A long, largely hydrophobic surface bordered by lysines and glutamates poses a double problem: a binder must cover the nonpolar side chains while leaving nearby polar groups with partners or access to water. Here that surface belonged to the archaeal DNA-directed RNA polymerase subunit Rpo11, and the starting design was a two-helix minibinder of 70 residues.

Target sequence: MELRVLEYTGKKLKFQILGEDHTFANILRKELWQDKNTKLAGYNLEHSLITAPNFVLETDGKDAKDVMEKAIQRLKKLNENLLTNLKKLF

Starting binder sequence: HMSKKEAIEKYEKTVDELLEFAKDAIKALKKALEAAGGDSEFLEVIIEEFKDLEENLEDSLEEIKELKKQ

Folding the sequences together gives this model.
Amino acid sequence: MELRVLEYTGKKLKFQILGEDHTFANILRKELWQDKNTKLAGYNLEHSLITAPNFVLETDGKDAKDVMEKAIQRLKKLNENLLTNLKKLF
Amino acid sequence: HMSKKEAIEKYEKTVDELLEFAKDAIKALKKALEAAGGDSEFLEVIIEEFKDLEENLEDSLEEIKELKKQ
């Protein structure tokens, strides 16, 4: 799987995902939507039939880097909680 | 209704996929940073967060390996 960064300005981050597995993109999309400052997060479906889909994050009131930072921090905590719960089975 | 084995294998697969993405994201972000002449706080912040995520996921895989030995 290969990624290409297409745009990174203030309130916008856009990247292209080259490959078949979009598991992270779907997980990331869900985490990004937890932030009230997320204006748009997800794939641009209009281009999915021609080329690899573009993932776009647009924000309002905060920079996209700050929204992305917080989303990744939440993902790390979610992972830690899932592992803790899994370990309770053992 | 999922067994212990099914739960740990599903988690491990998800972590492996997330880890692969994090590594690819770091690579792509570093290429963009290089193209920017190494001068982008925007990219540096995101690169560092993905590196932290990578470490978090690698630690989880090690813990899973230990759990599977039990």
């Amino acid at each position: 799987m290969e990624l290409r960064v297409l745009e990174y300005t203030g309130k916008k981050l856009k990247f292209q995902i080259l490959g078949e597995d979009h598991t992270f993109a779907n997980i990331l999309r869900k985490e990004l939507w937890q932030d009230k400052n997320t204006k748009l997060a997800g794939y641009n479906l209009e281009h999915s039939l021609i080329t690899a889909p573009n993932f776009v994050l647009e924000t309002d009131g905060k920079d996209a880097k700050d929204v992305m930072e917080k989303a990744i921090q939440r993902l790390k905590k979610l992972n830690e909680n899932l592992l803790t719960n899994l370990k309770k089975l053992f | 209704h999922m067994s212990k084995k099914e739960a740990i294998e599903k988690y491990e697969k998800t972590v492996d996929e997330l880890l692969e993405f994090a590594k690819d994201a770091i690579k792509a972000l570093k290429k963009a940073l290089e193209a920017a002449g190494g001068d982008s706080e925007f990219l540096e912040v995101i690169i560092e967060e993905f590196k932290d995520l990578e470490e978090n996921l690698e630690d989880s895989l090690e813990e899973i390996k230990e759990l599977k030995k039990q």

Every structure and outcome here was a computed view of the interface, not a laboratory measurement. Each mutant was made from the best binder so far, the incumbent, and compared with it.

The predicted binding outcome for K4V, F42Q, V45Y and L57H was a large loss against the starting design. Binder Phe42 had nestled among target Tyr8, Gly10, Leu13, Ala64 and Lys65, a setting that probably suited a ring better than a polar glutamine. The mutant could not be placed reliably on the target, however, so the cause remained open.

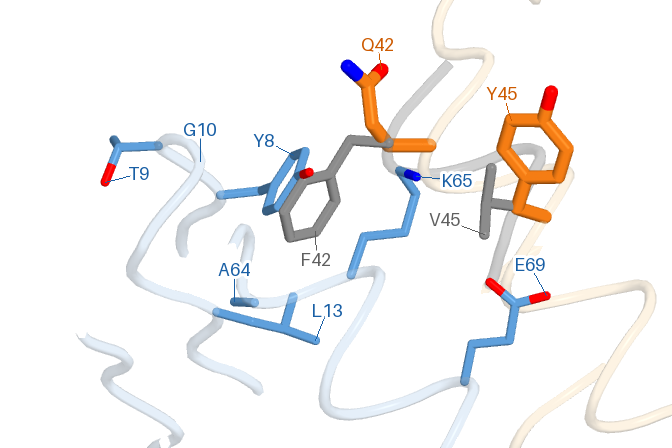
F42Q and V45Y near target Tyr8, Leu13, Lys65 and Glu69, with old side chains gray, new ones orange and target residues blue. Only one of the repeated predictions is pictured each time, with dashes for its possible hydrogen bonds; the text goes by what most predictions agree on, which may be fewer bonds.

Put simply, A36Q, E49K and N56S were predicted to make the binder stick less tightly. On its second helix, Lys49 formed a salt bridge with target Glu69, replacing a like-charge pairing but giving up the bridge to target Lys76. Binder Ser56 lacked the asparagine's hydrogen bonds to target Asn79 and Glu80, which may have tipped the balance.

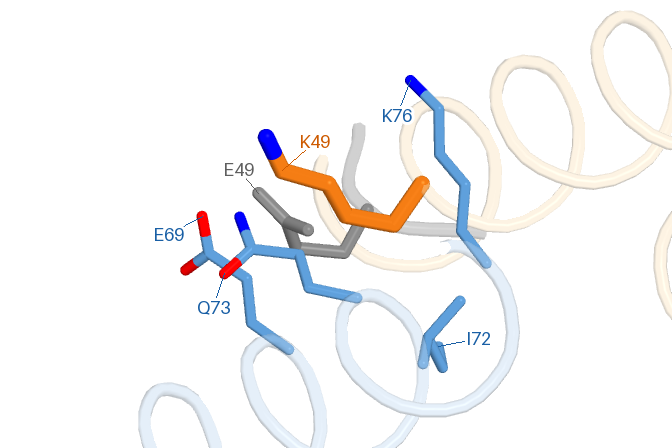
E49K beside target Glu69, Ile72 and Lys76.

The binder was changed by Y11T, A36Q and N56S, with essentially no net effect on predicted binding. Its Thr11 kept target Leu82 and Leu86 but lost the tyrosine's contact with Leu83 and hydrogen bond to Asn79. This time binder Ser56 did hydrogen-bond to that asparagine, perhaps compensating. The starting design remained the incumbent.

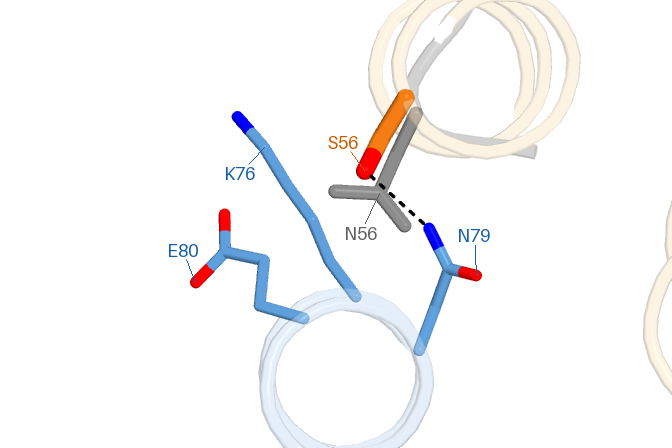
N56S beside target Lys76, Asn79 and Glu80.

Given Y11N, A28W, E49W and F50L, the mutant was expected to fall far short of the incumbent in binding. Binder Trp28 lay against target Glu2 instead of Leu3, and binder Leu50 did not reach target Phe24 as the phenylalanine had. The whole binder shifted, possibly to accommodate the bulky tryptophans.

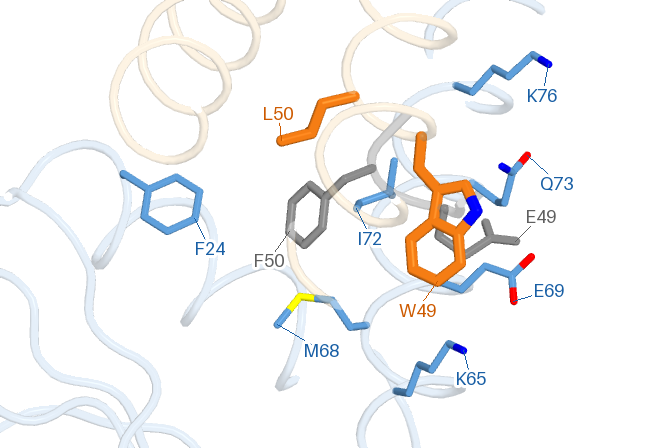
E49W and F50L near target Phe24, Lys65, Glu69 and Ile72.

With A25G, D39P and L57A, modelled target engagement was greatly reduced. None of the replaced residues had more than grazed the target, yet binder Tyr11 lost its hydrogen bond to target Asn79. An indirect effect seemed plausible, since glycine in a helix, proline in the loop and a truncated leucine could each disturb the binder's fold.

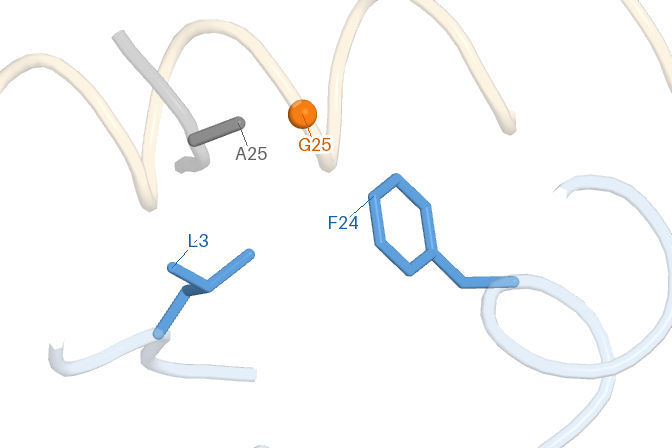
A25G near target Leu3 and Phe24.

Within the binder, L18V, E20Q, E41Y and E49F decreased predicted affinity. Its shorter Val18 retained target Phe24 but not Ile27, and its Phe49 could form no salt bridge with target Lys76. Binder Leu53 also lost target Ile72 and Leu75, suggesting looser packing in the middle of the site.

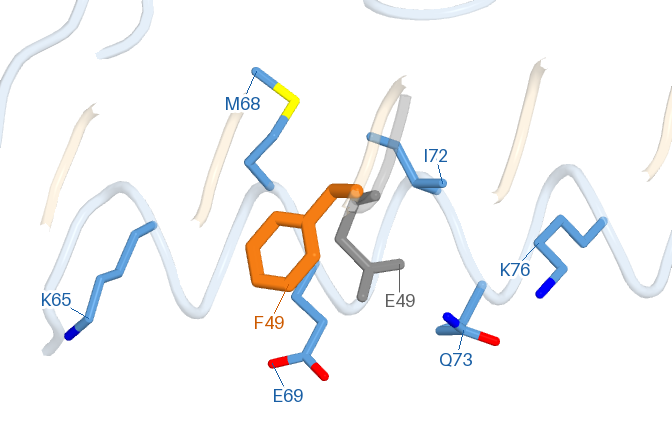
E49F near target Lys65, Glu69, Ile72 and Lys76.

For E20V, A28I, N56D and S60I, the computed binding outcome was a heavy loss. Binder Asn56 and Ser60 had both hydrogen-bonded to target Asn79. An isoleucine side chain cannot do so, and aspartate may have been repelled by target Glu80, but no trustworthy arrangement of the complex emerged to test either idea.

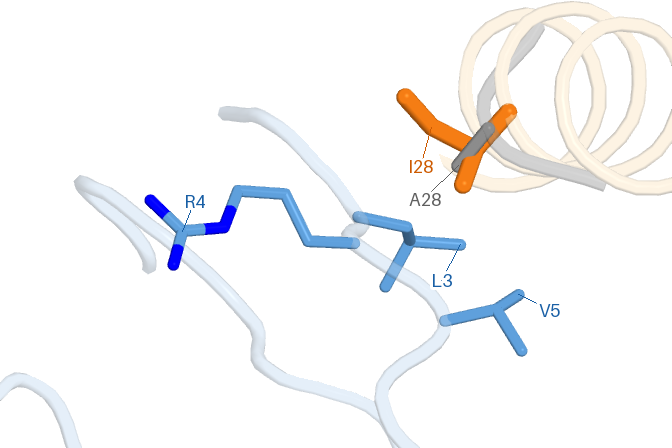
A28I near target Leu3, Arg4 and Val5.

In plain terms, E17M, E41L and S60F made the modelled binder hold on much less tightly. Its Met17 gave up a hydrogen bond to target Thr23, and its Leu41 left target Lys65. Binder Phe60 covered target Asn79 and Leu83, while the hydrogen bonds to that asparagine from binder positions 60 and 11 disappeared. Covering an amide while removing its partners was probably costly.

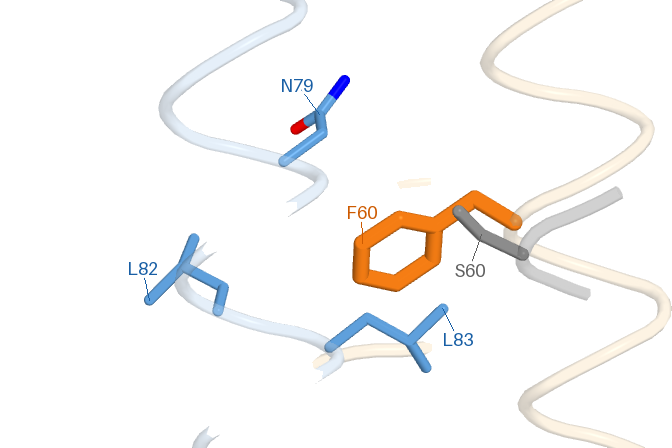
S60F beside target Asn79, Leu82 and Leu83.

The mutations Y11T, K13G, E49K and N56S came together, and what followed was an enhancement of predicted binding. Binder Lys49 lay along target Glu69 and Ile72, removing the like-charge pairing without forming a salt bridge, while binder Ser56 hydrogen-bonded to target Asn79. On the first helix, binder Thr14 joined Thr11 against target Leu82, and binder Gly13 made no lasting contact.

E49K and Y11T had each accompanied N56S and A36Q earlier without a gain, so the benefit apparently depended on the combination. All four mutations were carried forward in the new incumbent.

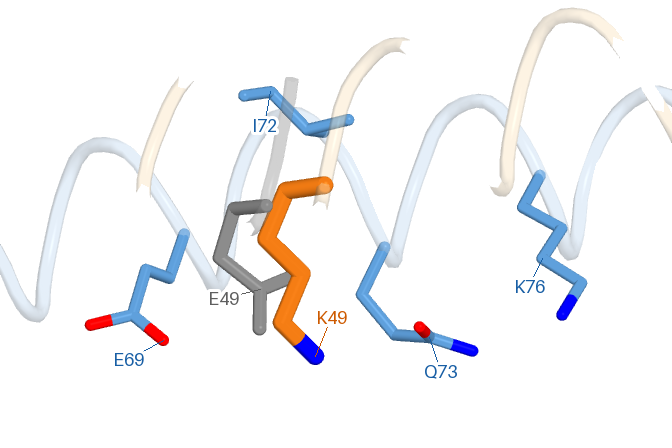
E49K among target Glu69, Ile72, Gln73 and Lys76.

Given I8L, K49T and E63D, binding was expected to fall well below that of this new incumbent. Binder Leu8 and Thr49 kept their predecessors' partners, while the shorter binder Asp63 preserved the salt bridge to target Lys87 but lost Leu83. Binder Glu17 and Phe21 also slipped off target Ile27. These modest changes did not fully explain so large a loss.

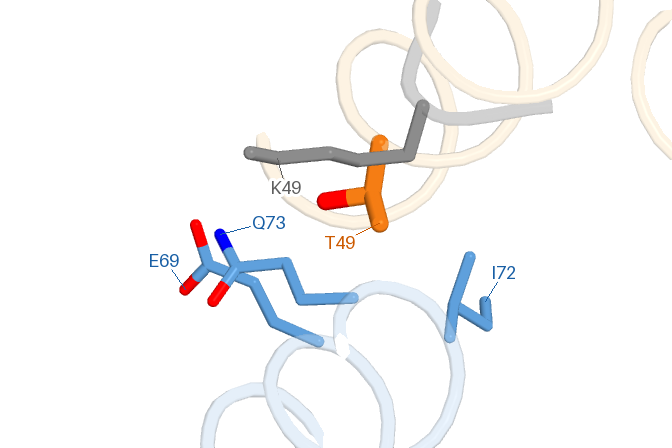
K49T beside target Glu69, Ile72 and Gln73.

The effect of D24V, A32F, F50W and S60E was sharply reduced engagement in the prediction. The new hydrophobic side chains all added contacts, with binder Trp50, for example, reaching target Phe24. Binder Glu60 still hydrogen-bonded to target Asn79 but brought a negative charge close to target Glu80. That repulsion, or strain from the added bulk, may have outweighed the extra packing.

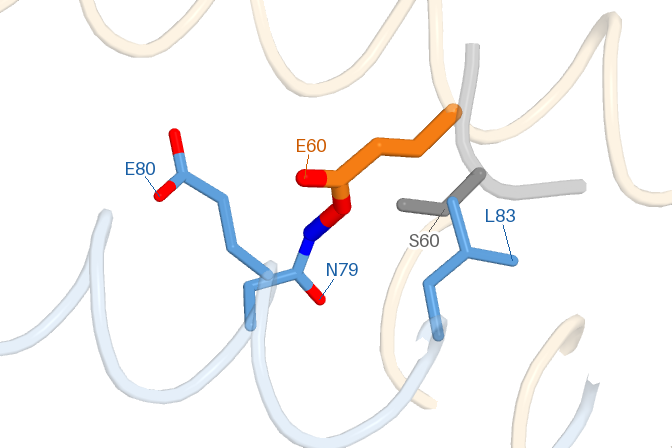
S60E beside target Asn79, Glu80 and Leu83.

Together, T11I, L18F, I64M and L67E greatly decreased the binder's computed affinity. Its Leu67 had rested on target Leu86 and Phe90, unpromising neighbours for a carboxylate, and a ring at binder position 18 might have crowded target Ile27, Leu75 and Leu78. Both readings were tentative because the mutant's placement was uncertain.

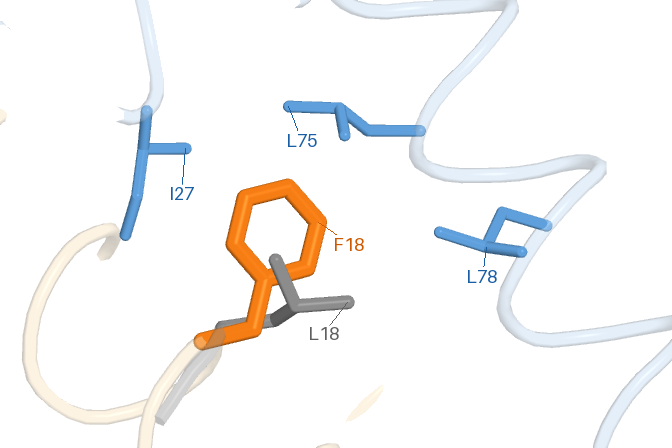
L18F, laid onto the earlier design's pose, near target Ile27, Leu75 and Leu78.

Against the incumbent, the predicted outcome for K4R, E17K, L53H and L57M was a large loss. Binder Arg4 and Met57 retained the existing partners, but binder Lys17 lost target Ile27 and binder His53 lost target Ile72. With binder Phe21 also withdrawing from target Leu28 and Leu75, poorer coverage of the hydrophobic centre was a likely contributor.

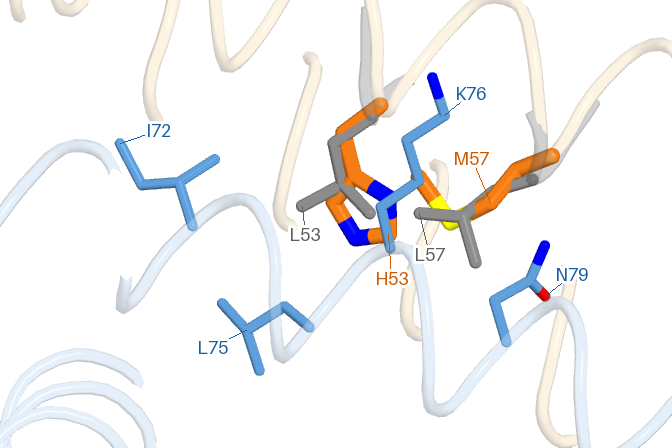
L53H and L57M near target Ile72, Leu75, Lys76 and Asn79.

Simply put, K4Q, I8V, T11Q and L57N were expected to loosen the binder's grip severely. Its Lys4, Ile8 and Thr11 had together covered target Leu82, Leu86, Leu89 and Phe90. Amides and a smaller valine may have served that oily stretch poorly, although the prediction settled on no dependable complex.

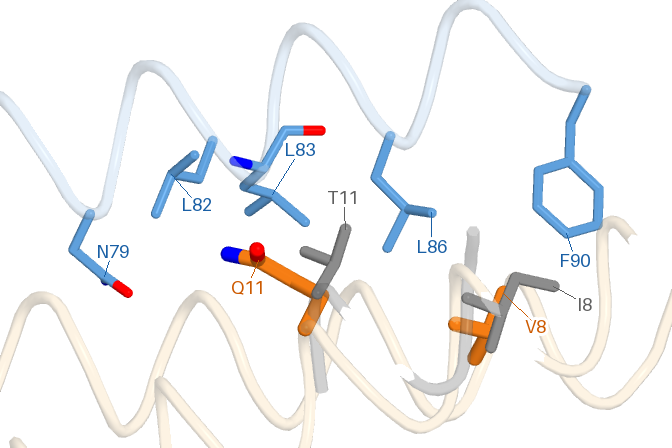
T11Q and I8V near target Leu82, Leu83, Leu86 and Phe90.

The binder was altered by E17L, A28I, K31H and A32L, and modelled binding was strongly impaired. Its Ile28 reached target Phe24, while its His31 and Leu32 only brushed the target's first strand. Binder Leu29 lost target Leu3, and binder Ser56 lost a hydrogen bond to target Asn79, suggesting that larger replacements for the alanines disturbed how the helices sat.

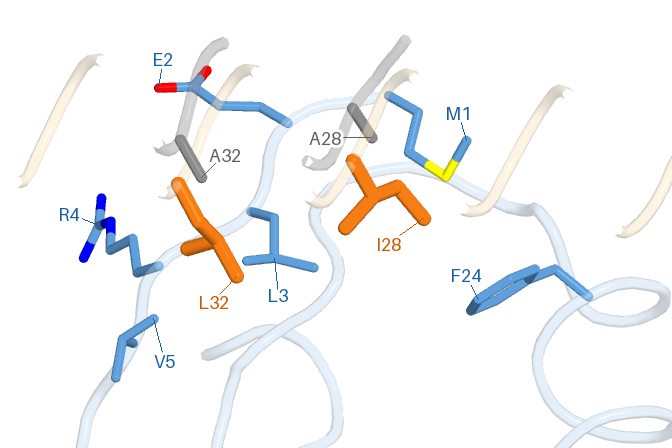
A28I and A32L near target Met1, Leu3, Arg4 and Phe24.

Given A36Q, V45P and D52A, the mutant was expected to surpass the incumbent in binding. Binder Gln36 lay against target Arg4 and Val5 and hydrogen-bonded to the backbone of Val5, a good use of an amide beside a strand. Binder Phe42 and Leu43 also closed onto that valine. Binder Ala52 settled against target Lys76, whereas binder Pro45 only skimmed target Lys65 and Glu69.

Binder Gln36 had found no stable partner in earlier mutants. Proline may have adjusted the second helix in a way that helped the glutamine reach the strand, but no mutant isolated that effect. All three mutations were kept.

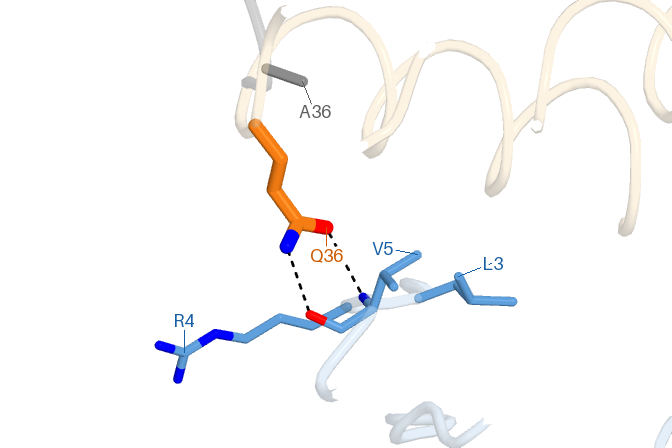
A36Q beside target Leu3, Arg4 and Val5.

The mutant that added A36Q, V45P and D52A was the best design overall, predicted to bind far better than the start through a confidently modelled interface. It carried Y11T, K13G, A36Q, V45P, E49K, D52A and N56S.

Final binder sequence: HMSKKEAIEKTEGTVDELLEFAKDAIKALKKALEAQGGDSEFLEPIIEKFKALEESLEDSLEEIKELKKQ

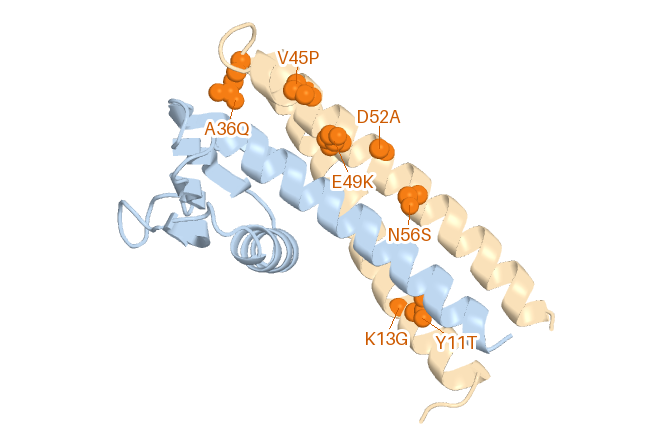
The whole final complex, with the target pale blue, the binder pale orange and side chains that differ from the start as orange spheres.

The predictions favored a binder with hydrophobic Phe21, Phe50 and Leu53 over the centre formed by target Phe24, Ile27, Ile72 and Leu75. At one end, binder Ile8, Thr11 and Leu67, helped by the long side chain of Lys4, covered the target's terminal leucines and Phe90. At the other, nonpolar binder Phe42 and Leu43 met the target's strands, with binder Gln36 offering an amide to the backbone. The favored polar pattern placed small hydroxyls at binder positions 56 and 60 beside target Asn79, glutamate at 63 opposite target Lys87 and, in suitable company, lysine at 49 beside target Glu69.

The predictions disfavored mutants with bulky or acidic residues at binder position 60, larger side chains at 28 or 32, aromatic rings at 49, polar replacements at 42, 53 or 67, or any tested substitute for Leu57. Because mutations always came in groups, these preferences applied to combinations and remained inferences for any single residue.